# Fitting a minibinder to a molybdate transport regulator

A surface that mixes exposed aromatic rings with charges of both signs poses an awkward chemical problem. A binder must cover the rings without stripping water from nearby polar groups and leaving them unpartnered. Here that surface belongs to a bacterial molybdate transport system regulatory protein, possibly a single domain of it.

Target sequence: MNTIRIRSKIWLEVDGEPFLGDGRYHMLTAIERCGSINGAAKVLGISYRKIWAQLQAMEEHAPFKLLERRTGGIGGGETKLTPAIQDLLRHYQLLRKQVNQAADLGFKEIYIP

Starting minibinder: GVEKMLKEFEKKYGKVSDEELDKELNKLSQRQLEILLRQIKLVSGKNLTKLESMKKAYKYAKKHAHSKKELETLMILFYIMQFEEVAQ

In silico complex, binder last:
Amino acid sequence: MNTIRIRSKIWLEVDGEPFLGDGRYHMLTAIERCGSINGAAKVLGISYRKIWAQLQAMEEHAPFKLLERRTGGIGGGETKLTPAIQDLLRHYQLLRKQVNQAADLGFKEIYIP
Amino acid sequence: GVEKMLKEFEKKYGKVSDEELDKELNKLSQRQLEILLRQIKLVSGKNLTKLESMKKAYKYAKKHAHSKKELETLMILFYIMQFEEVAQ
Repeated sequence: MNTIRIRSKIWLEVDGEPFLGDGRYHMLTAIERCGSINGAAKVLGISYRKIWAQLQAMEEHAPFKLLERRTGGIGGGETKLTPAIQDLLRHYQLLRKQVNQAADLGFKEIYIP
Repeated sequence: GVEKMLKEFEKKYGKVSDEELDKELNKLSQRQLEILLRQIKLVSGKNLTKLESMKKAYKYAKKHAHSKKELETLMILFYIMQFEEVAQ
């Protein structure tokens, strides 16, 4: 039996511009998990240069730096996410969960199959 | 000038892999990376020819680079990131 279910989309904005939604959340989380932008590109199956374009678009409006260089390692430095964006990703995930729970409850209350 | 630079880059930097580009980008300092990202920003979402884009990126990088070598490095990376297709 097919059932109707609610789905929701949220995104954060900075000064009225879209900043962080599900797509960018997935991209940034992959960078964190892989420890590198190149690794994230491979896992996500998108071009390395497209990831850089997304990061640049975010940096334009970001209220904090998204990227920091970690220097002094063998083979040069590495680019990592800053603690500020890491915190925002965690909060976005929690907010996303809360919105979904509220939507689920509201849908059950008003939708009678 | 910039016209000659573009022609030289088109011949010299074809088919740079993502691995090679990543390696070169990871050599940049934070300051150099910020210059490069600003160069890209200046031309993003605009309907510019390659030459127009190179001229804007050059003007910005010339103002902020600390040496001729740094200016050349930033222009090469800008070119690769903006116009060069990645070999599969």

All structures and effects on binding described here are inferred by computation, not measured.

In the starting model, the binder's second helix lays Asp18, Leu21, Asp22 and Leu25 against target Tyr48. Binder Leu25, Leu33, Leu37 and Met81 surround target Trp52, while binder Glu84 forms a salt bridge with target Arg49. Each mutant is compared with the parent, meaning the best design so far. Substitutions are always in the binder and come in groups, so their individual effects can only be inferred.

## The aromatic patch and its charged rim

The first mutant changes Asp22 to Glu, Leu25 to Tyr and Glu34 to Ala. Predicted binding is reduced. In the parent, Asp22 hydrogen-bonds to target Tyr48, Leu25 touches both target rings, and Glu34 pairs with target Lys65. Larger side chains may crowd the rings, and alanine cannot form a salt bridge, but the mutant has no reliable modelled complex to confirm either idea.

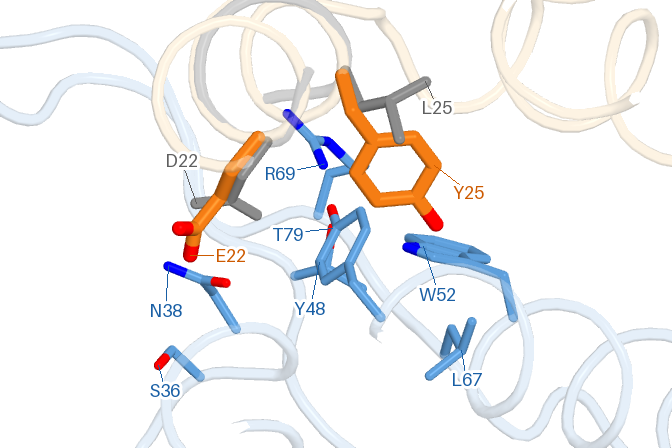
Leu25 to Tyr and Asp22 to Glu, overlaid on the parent's pose near target Tyr48 and Trp52, with old side chains gray, new ones orange and target residues blue. These views use one predicted model apiece and draw its polar contacts as dashes; the text follows the consensus of the predictions, so the two can differ.

With Glu34 to Gly, Lys41 to Arg and Glu85 to Arg, the design is expected to be a weaker binder. Its placement is uncertain. Glycine gives up the bridge to target Lys65 and tends to loosen helices, while Arg85 could put a positive charge near target Arg49. Whether Arg41 keeps the lysine's contact with target Glu60 is unknown.

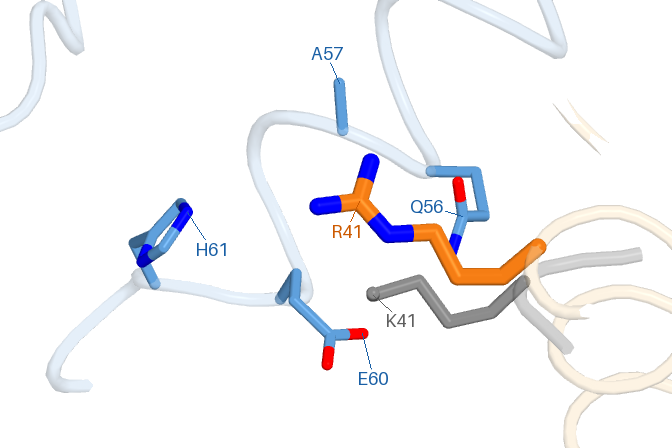
Lys41 to Arg, with target Gln56, Ala57, Glu60 and His61.

Combining Lys41 to Asn, Met81 to Gln and Glu84 to Trp reduces predicted binding. The original residues meet target Glu60, Trp52 and Arg49, respectively. No dependable pose emerges, but a shorter reach at 41, a more polar neighbor for the ring and a missing negative charge are all plausible costs.

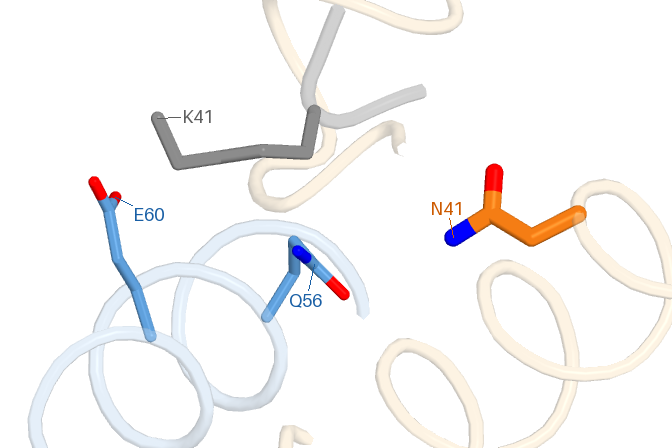
Lys41 to Asn, overlaid on the parent's pose beside target Gln56 and Glu60.

Next come Glu34 to Arg, Leu37 to Tyr and Glu84 to Ala. Predicted binding is greatly improved, and this mutant becomes the parent. Where leucine meets only target Trp52, Tyr37 also extends across target Gln56, Ala57 and Glu60. Arg34 bridges to target Glu60 in place of the old pairing with Lys65. Ala84 loses the salt bridge to target Arg49 but keeps the backbone hydrogen bond.

The binder also shifts. Its Leu36 and Ile40 reach target Trp52 and its Arg38 pairs with target Glu60, while its Asp22 leaves target Asn38 and its backbone at 26 and 28 releases target Arg69. Broader coverage of the target helix, with complementary charges alongside, probably outweighs those losses.

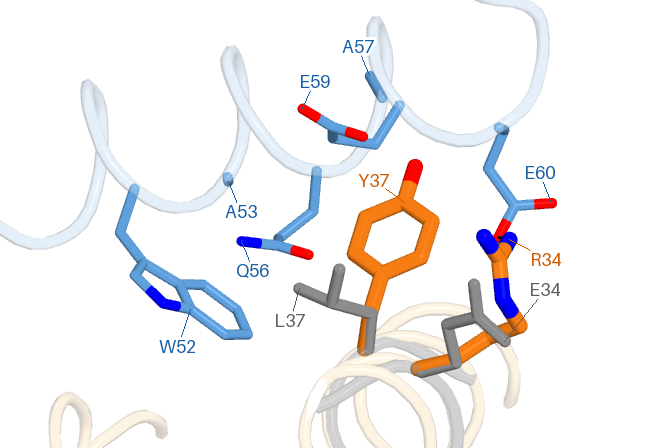
Leu37 to Tyr and Glu34 to Arg near target Trp52, Gln56 and Glu60, with the old binder overlaid on the new pose.

A mutant carrying Val16 to Phe, Tyr37 to Leu and Ile80 to Val is expected to bind more weakly. Leu37 touches only target Gln56, and a backbone hydrogen bond to target Arg49 is lost at 80 and gained at 16. The binder shifts, recovering its backbone bonds to target Arg69 but losing the contacts its Leu36, Arg38 and Ile40 had gained. This reversal suggests that tyrosine helps hold the parent's pose.

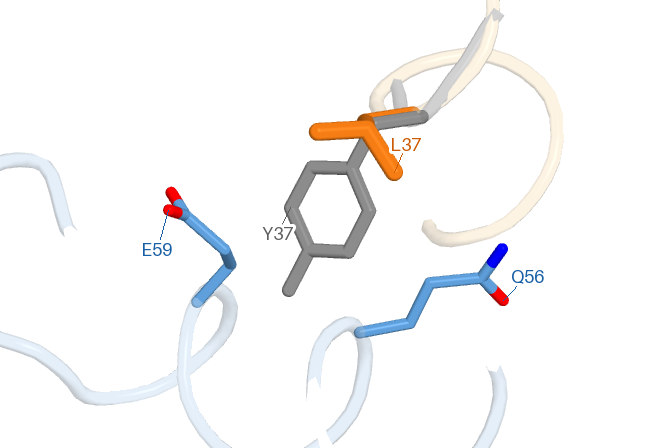
Tyr37 to Leu near target Gln56 and Glu59, with the old binder overlaid on the new pose.

## The helices facing target Tyr48 and Glu60

When Asp22 to Leu, Arg38 to Pro and Glu85 to Asp are made together, predicted binding falls sharply. The complex cannot be modelled with confidence, so chemistry is the only guide. Leucine cannot replace the aspartate's hydrogen bond to target Tyr48. Proline removes a charge partner for target Glu60 and, lacking a backbone amide hydrogen, may disrupt the binder's third helix.

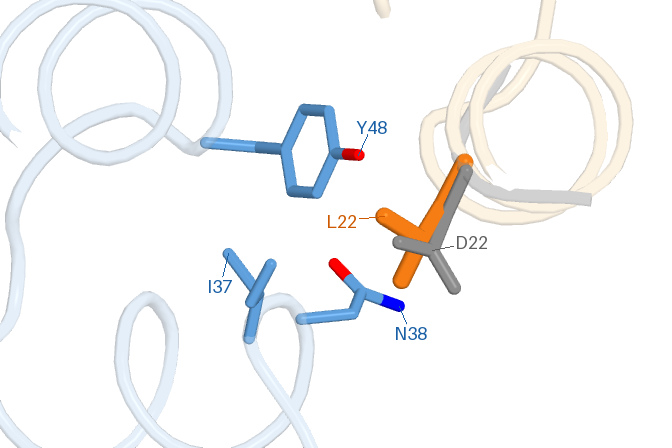
Asp22 to Leu, overlaid on the parent's pose near target Ile37, Asn38 and Tyr48.

Glu19 to Asp, Arg34 to Met and Tyr37 to Ser give what is expected to be a much weaker binder. Met34 still touches target Glu60 but cannot pair with its charge, and the small Ser37 reaches only target Gln56. A new hydrogen bond from Asp19 to target Asn38 apparently does little to offset the lost salt bridge and aromatic surface.

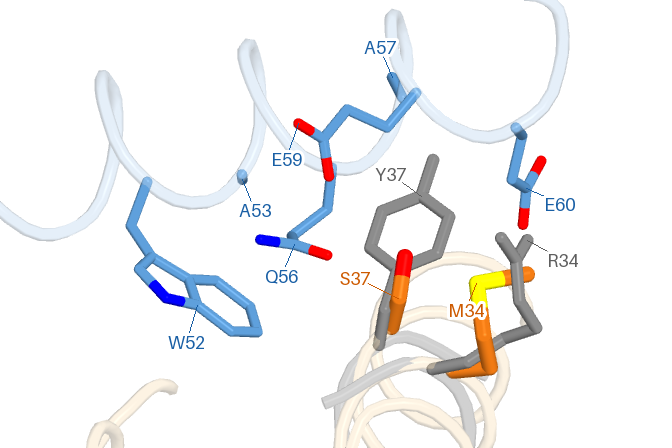
Tyr37 to Ser and Arg34 to Met, with target Trp52, Gln56, Ala57 and Glu60.

Another mutant joins Glu19 to Asp with Asp22 to Leu and Leu25 to Ala. Predicted binding is greatly reduced, and no trustworthy arrangement is found. Target Tyr48 stands to lose both a hydrogen-bond partner and hydrophobic cover, since alanine is probably too short to span target Tyr48 and Trp52 as Leu25 does.

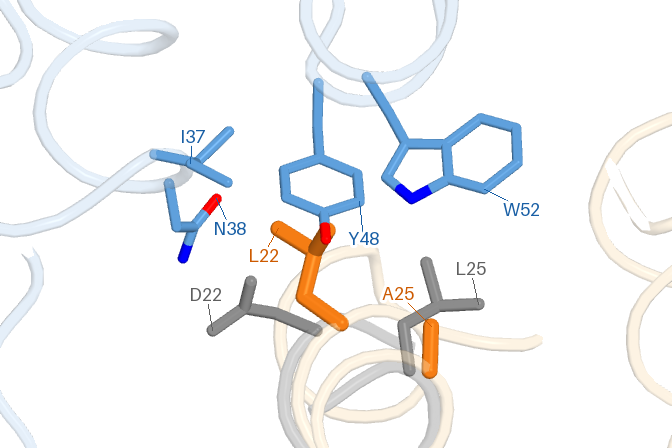
Asp22 to Leu and Leu25 to Ala, overlaid on the parent's pose near target Tyr48 and Trp52.

## Around target Arg49 and Trp52

Changing Asp18 to Ala, Met81 to Asp and Glu85 to Ser causes a large drop in predicted binding. The parent's Asp18 rests against target Tyr48, and its Met81 against target Arg49 and Trp52. Burying a carboxylate where the nonpolar methionine sits could be costly, although the mutant's geometry is unresolved.

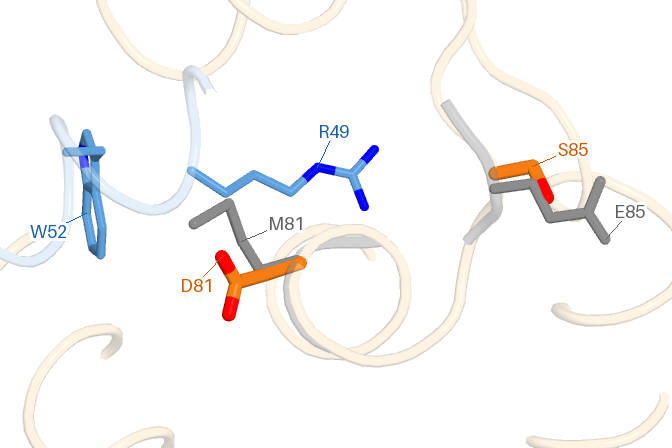
Met81 to Asp and Glu85 to Ser, overlaid on the parent's pose beside target Arg49 and Trp52.

For Asp18 to Asn, Glu19 to Phe and Glu85 to Leu, predicted binding is reduced. The substituted residues keep much the same contacts, so these do not explain it. Elsewhere, binder Gln30 gains a hydrogen bond to target Gln56, but binder Ile80 and Ala84 lose their backbone bonds to target Arg49, suggesting an indirect cost.

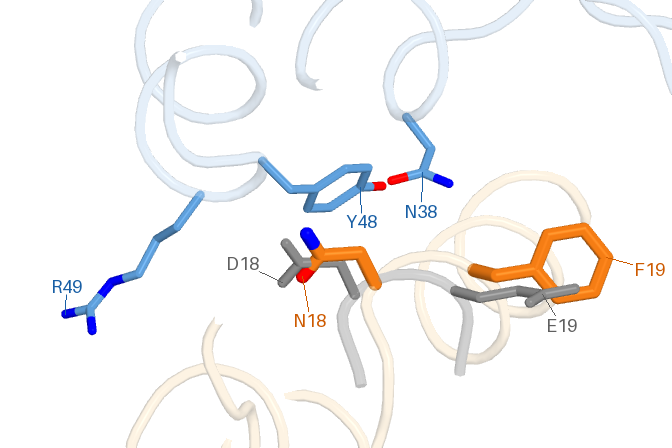
Asp18 to Asn and Glu19 to Phe, with target Asn38, Tyr48 and Arg49.

The mutant with Asp18 to Gln, Tyr37 to His and Met81 to Tyr is expected to be a far weaker binder. Its contacts cannot be assigned reliably. In the parent, both Tyr37 and Met81 touch target Trp52. Histidine offers a smaller, more polar ring at 37, and a rigid tyrosine may fit poorly in the space that flexible methionine fills.

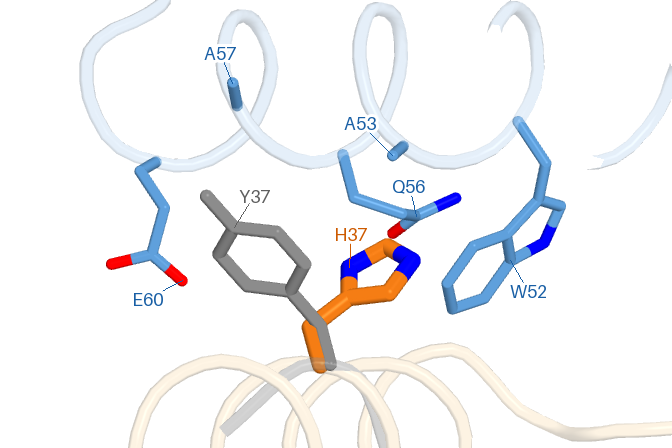
Tyr37 to His, overlaid on the parent's pose near target Trp52, Gln56 and Glu60.

Arg38 to Asp, Ile80 to Val and Ala84 to Ile together lower predicted binding. Positions 80 and 84 keep their hydrogen bonds to target Arg49, which use the backbone. Asp38, however, has no lasting target contact, and binder Tyr37 slips off target Glu60. Binder Lys41 takes up a salt bridge with that glutamate, seemingly without making up the difference.

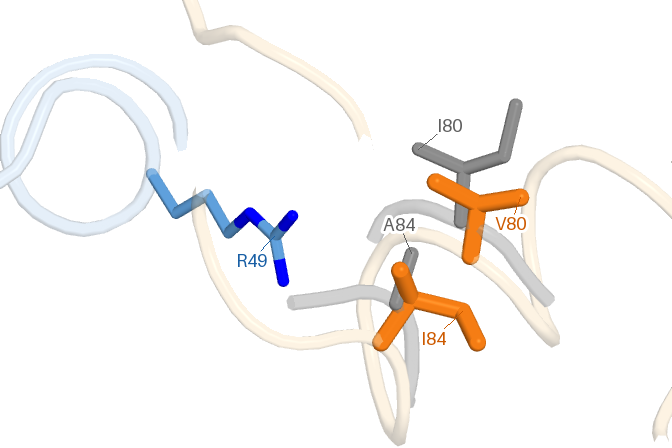
Ala84 to Ile and Ile80 to Val beside target Arg49.

## The target Asn38 edge and the neighboring rings

With Asp18 to Ser, Gln30 to Lys and Leu33 to Lys, the design is expected to be a stronger binder, and it becomes the parent. Ser18 trades contact with target Tyr48 for a hydrogen bond to target Asn38. Lys33 still lies against target Trp52, as its long hydrocarbon stem allows, and Lys30 only grazes target Glu59, as glutamine did.

Elsewhere, binder Asp22 regains target Asn38, and binder Met81 and Val86 add contacts with target Arg49. Binder Asn26 loses a hydrogen bond to target Arg69, and binder Ile40 leaves target Trp52. The gain may come from a better fit around target Asn38 and Arg49, but no single substitution can claim it.

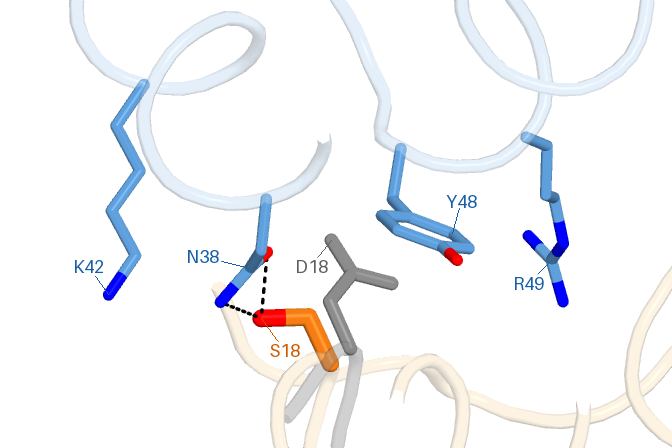
Asp18 to Ser, with target Asn38, Lys42, Tyr48 and Arg49.

The next substitutions are Glu19 to Thr, Asp22 to Ala and Phe83 to Gln. Predicted binding is much reduced. Thr19 hydrogen-bonds to target Asn38 but forfeits a salt bridge to target Lys42, and Ala22 touches target Tyr48 without hydrogen-bonding to it. Gln83 gains a backbone bond to target Arg49, while binder positions 80, 81 and 84 lose theirs. The new polar contacts seem poor replacements for the old.

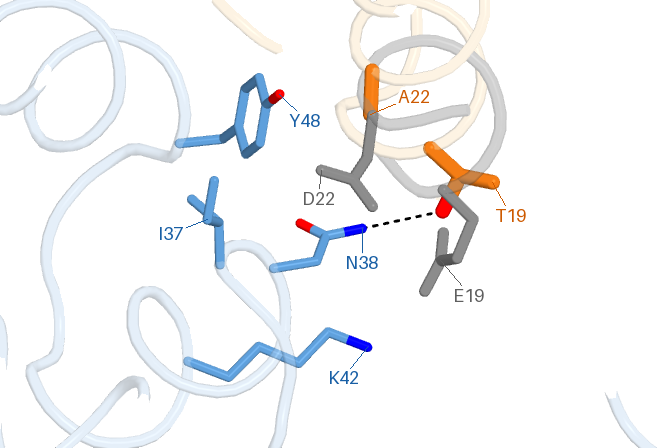
Asp22 to Ala and Glu19 to Thr, with target Asn38, Lys42 and Tyr48.

Lys23 to Arg, Asn26 to Asp and Val86 to Met leave predicted binding essentially unchanged, so the parent stays. Positions 23 and 26 have little contact before or after. Met86 meets target Asn38 and Tyr48 instead of Arg49. As the pose shifts, binder Ile40 gains target Arg49 and Trp52, while binder Ser18 and Glu19 lose their hydrogen bond and salt bridge. Gains and losses appear to cancel.

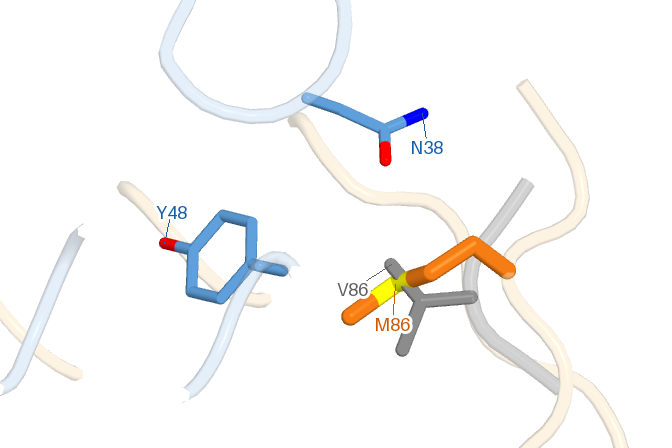
Val86 to Met near target Asn38 and Tyr48, with the old binder overlaid on the new pose.

A mutant combining Tyr37 to Val, Met81 to Gln and Gln82 to Asp is expected to bind far more weakly. No convincing pose is available. Short, branched valine is unlikely to cover the stretch from target Trp52 to Glu60, and glutamine puts a polar amide where methionine lay against the target's tryptophan.

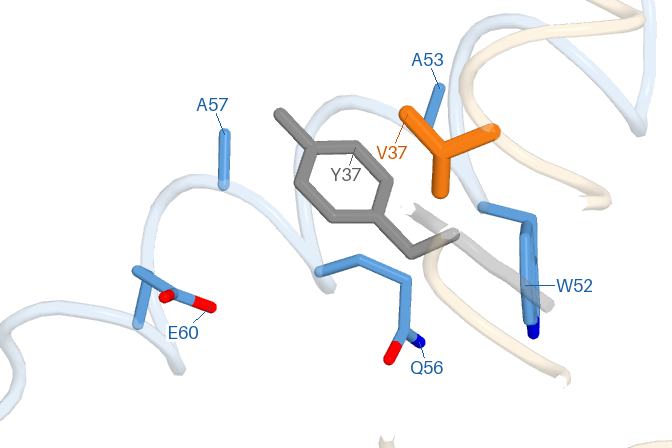
Tyr37 to Val, with target Trp52, Gln56, Ala57 and Glu60.

After Asn26 to Asp, Lys33 to Arg and Met81 to Tyr, predicted binding is greatly reduced. Asp26 and Arg33 gain hydrogen bonds to target Tyr48 and Gln56, respectively, but Arg33 also approaches the like charge of target Arg69. Tyr81 keeps its packing yet loses the backbone bond to target Arg49. The pose shifts, breaking the polar links of binder Ser18 and Glu19. Repulsion and displacement may together outweigh the new bonds.

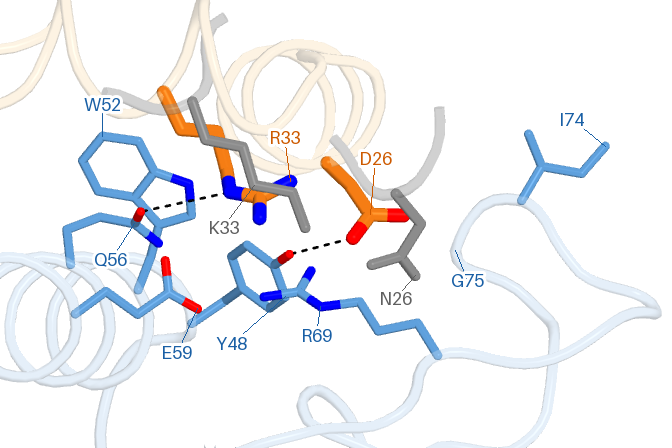
Lys33 to Arg and Asn26 to Asp, with target Tyr48, Trp52, Gln56 and Arg69.

## The interface as a whole

The best design of the series carries Asp18 to Ser, Gln30 to Lys, Leu33 to Lys, Glu34 to Arg, Leu37 to Tyr and Glu84 to Ala. Its interface is modelled with confidence, and it is expected to be a much stronger binder than the start.

Final sequence: GVEKMLKEFEKKYGKVSSEELDKELNKLSKRQKRILYRQIKLVSGKNLTKLESMKKAYKYAKKHAHSKKELETLMILFYIMQFAEVAQ

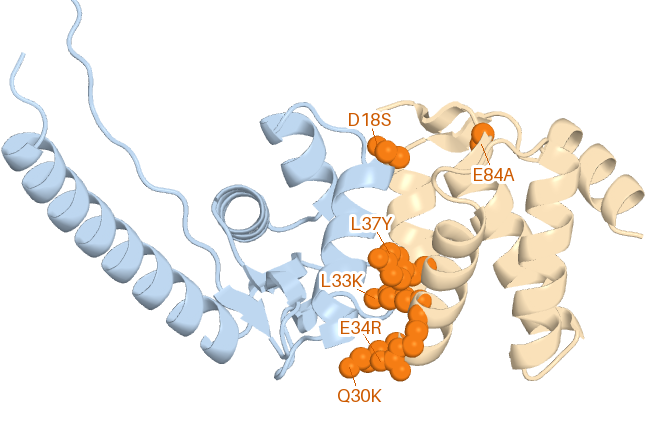
The whole final complex, with the target pale blue, the binder pale orange and side chains that differ from the start as orange spheres.

The predictions favor hydrocarbon cover for target Tyr48 and Trp52, supplied by binder Leu21, Leu25, Leu36, Met81 and probably the stem of Lys33. They favor a large aromatic side chain at binder position 37, here tyrosine, with arginines at 34 and 38 to pair with target Glu60. At the other edge, they favor a small hydrogen-bonding residue at binder position 18 for target Asn38, glutamate at 19 for target Lys42, and aspartate at 22 for target Tyr48. Target Arg49 can be held by the binder's backbone at 80, 81 and 84, without an acid at 84.

The changes to avoid are those that accompany weaker predicted binding, always alongside other substitutions: shrinking binder Tyr37, replacing its Asp22, Leu25 or Met81, removing the arginines facing target Glu60, putting glycine or proline into the third helix, and bringing a positive charge close to target Arg69.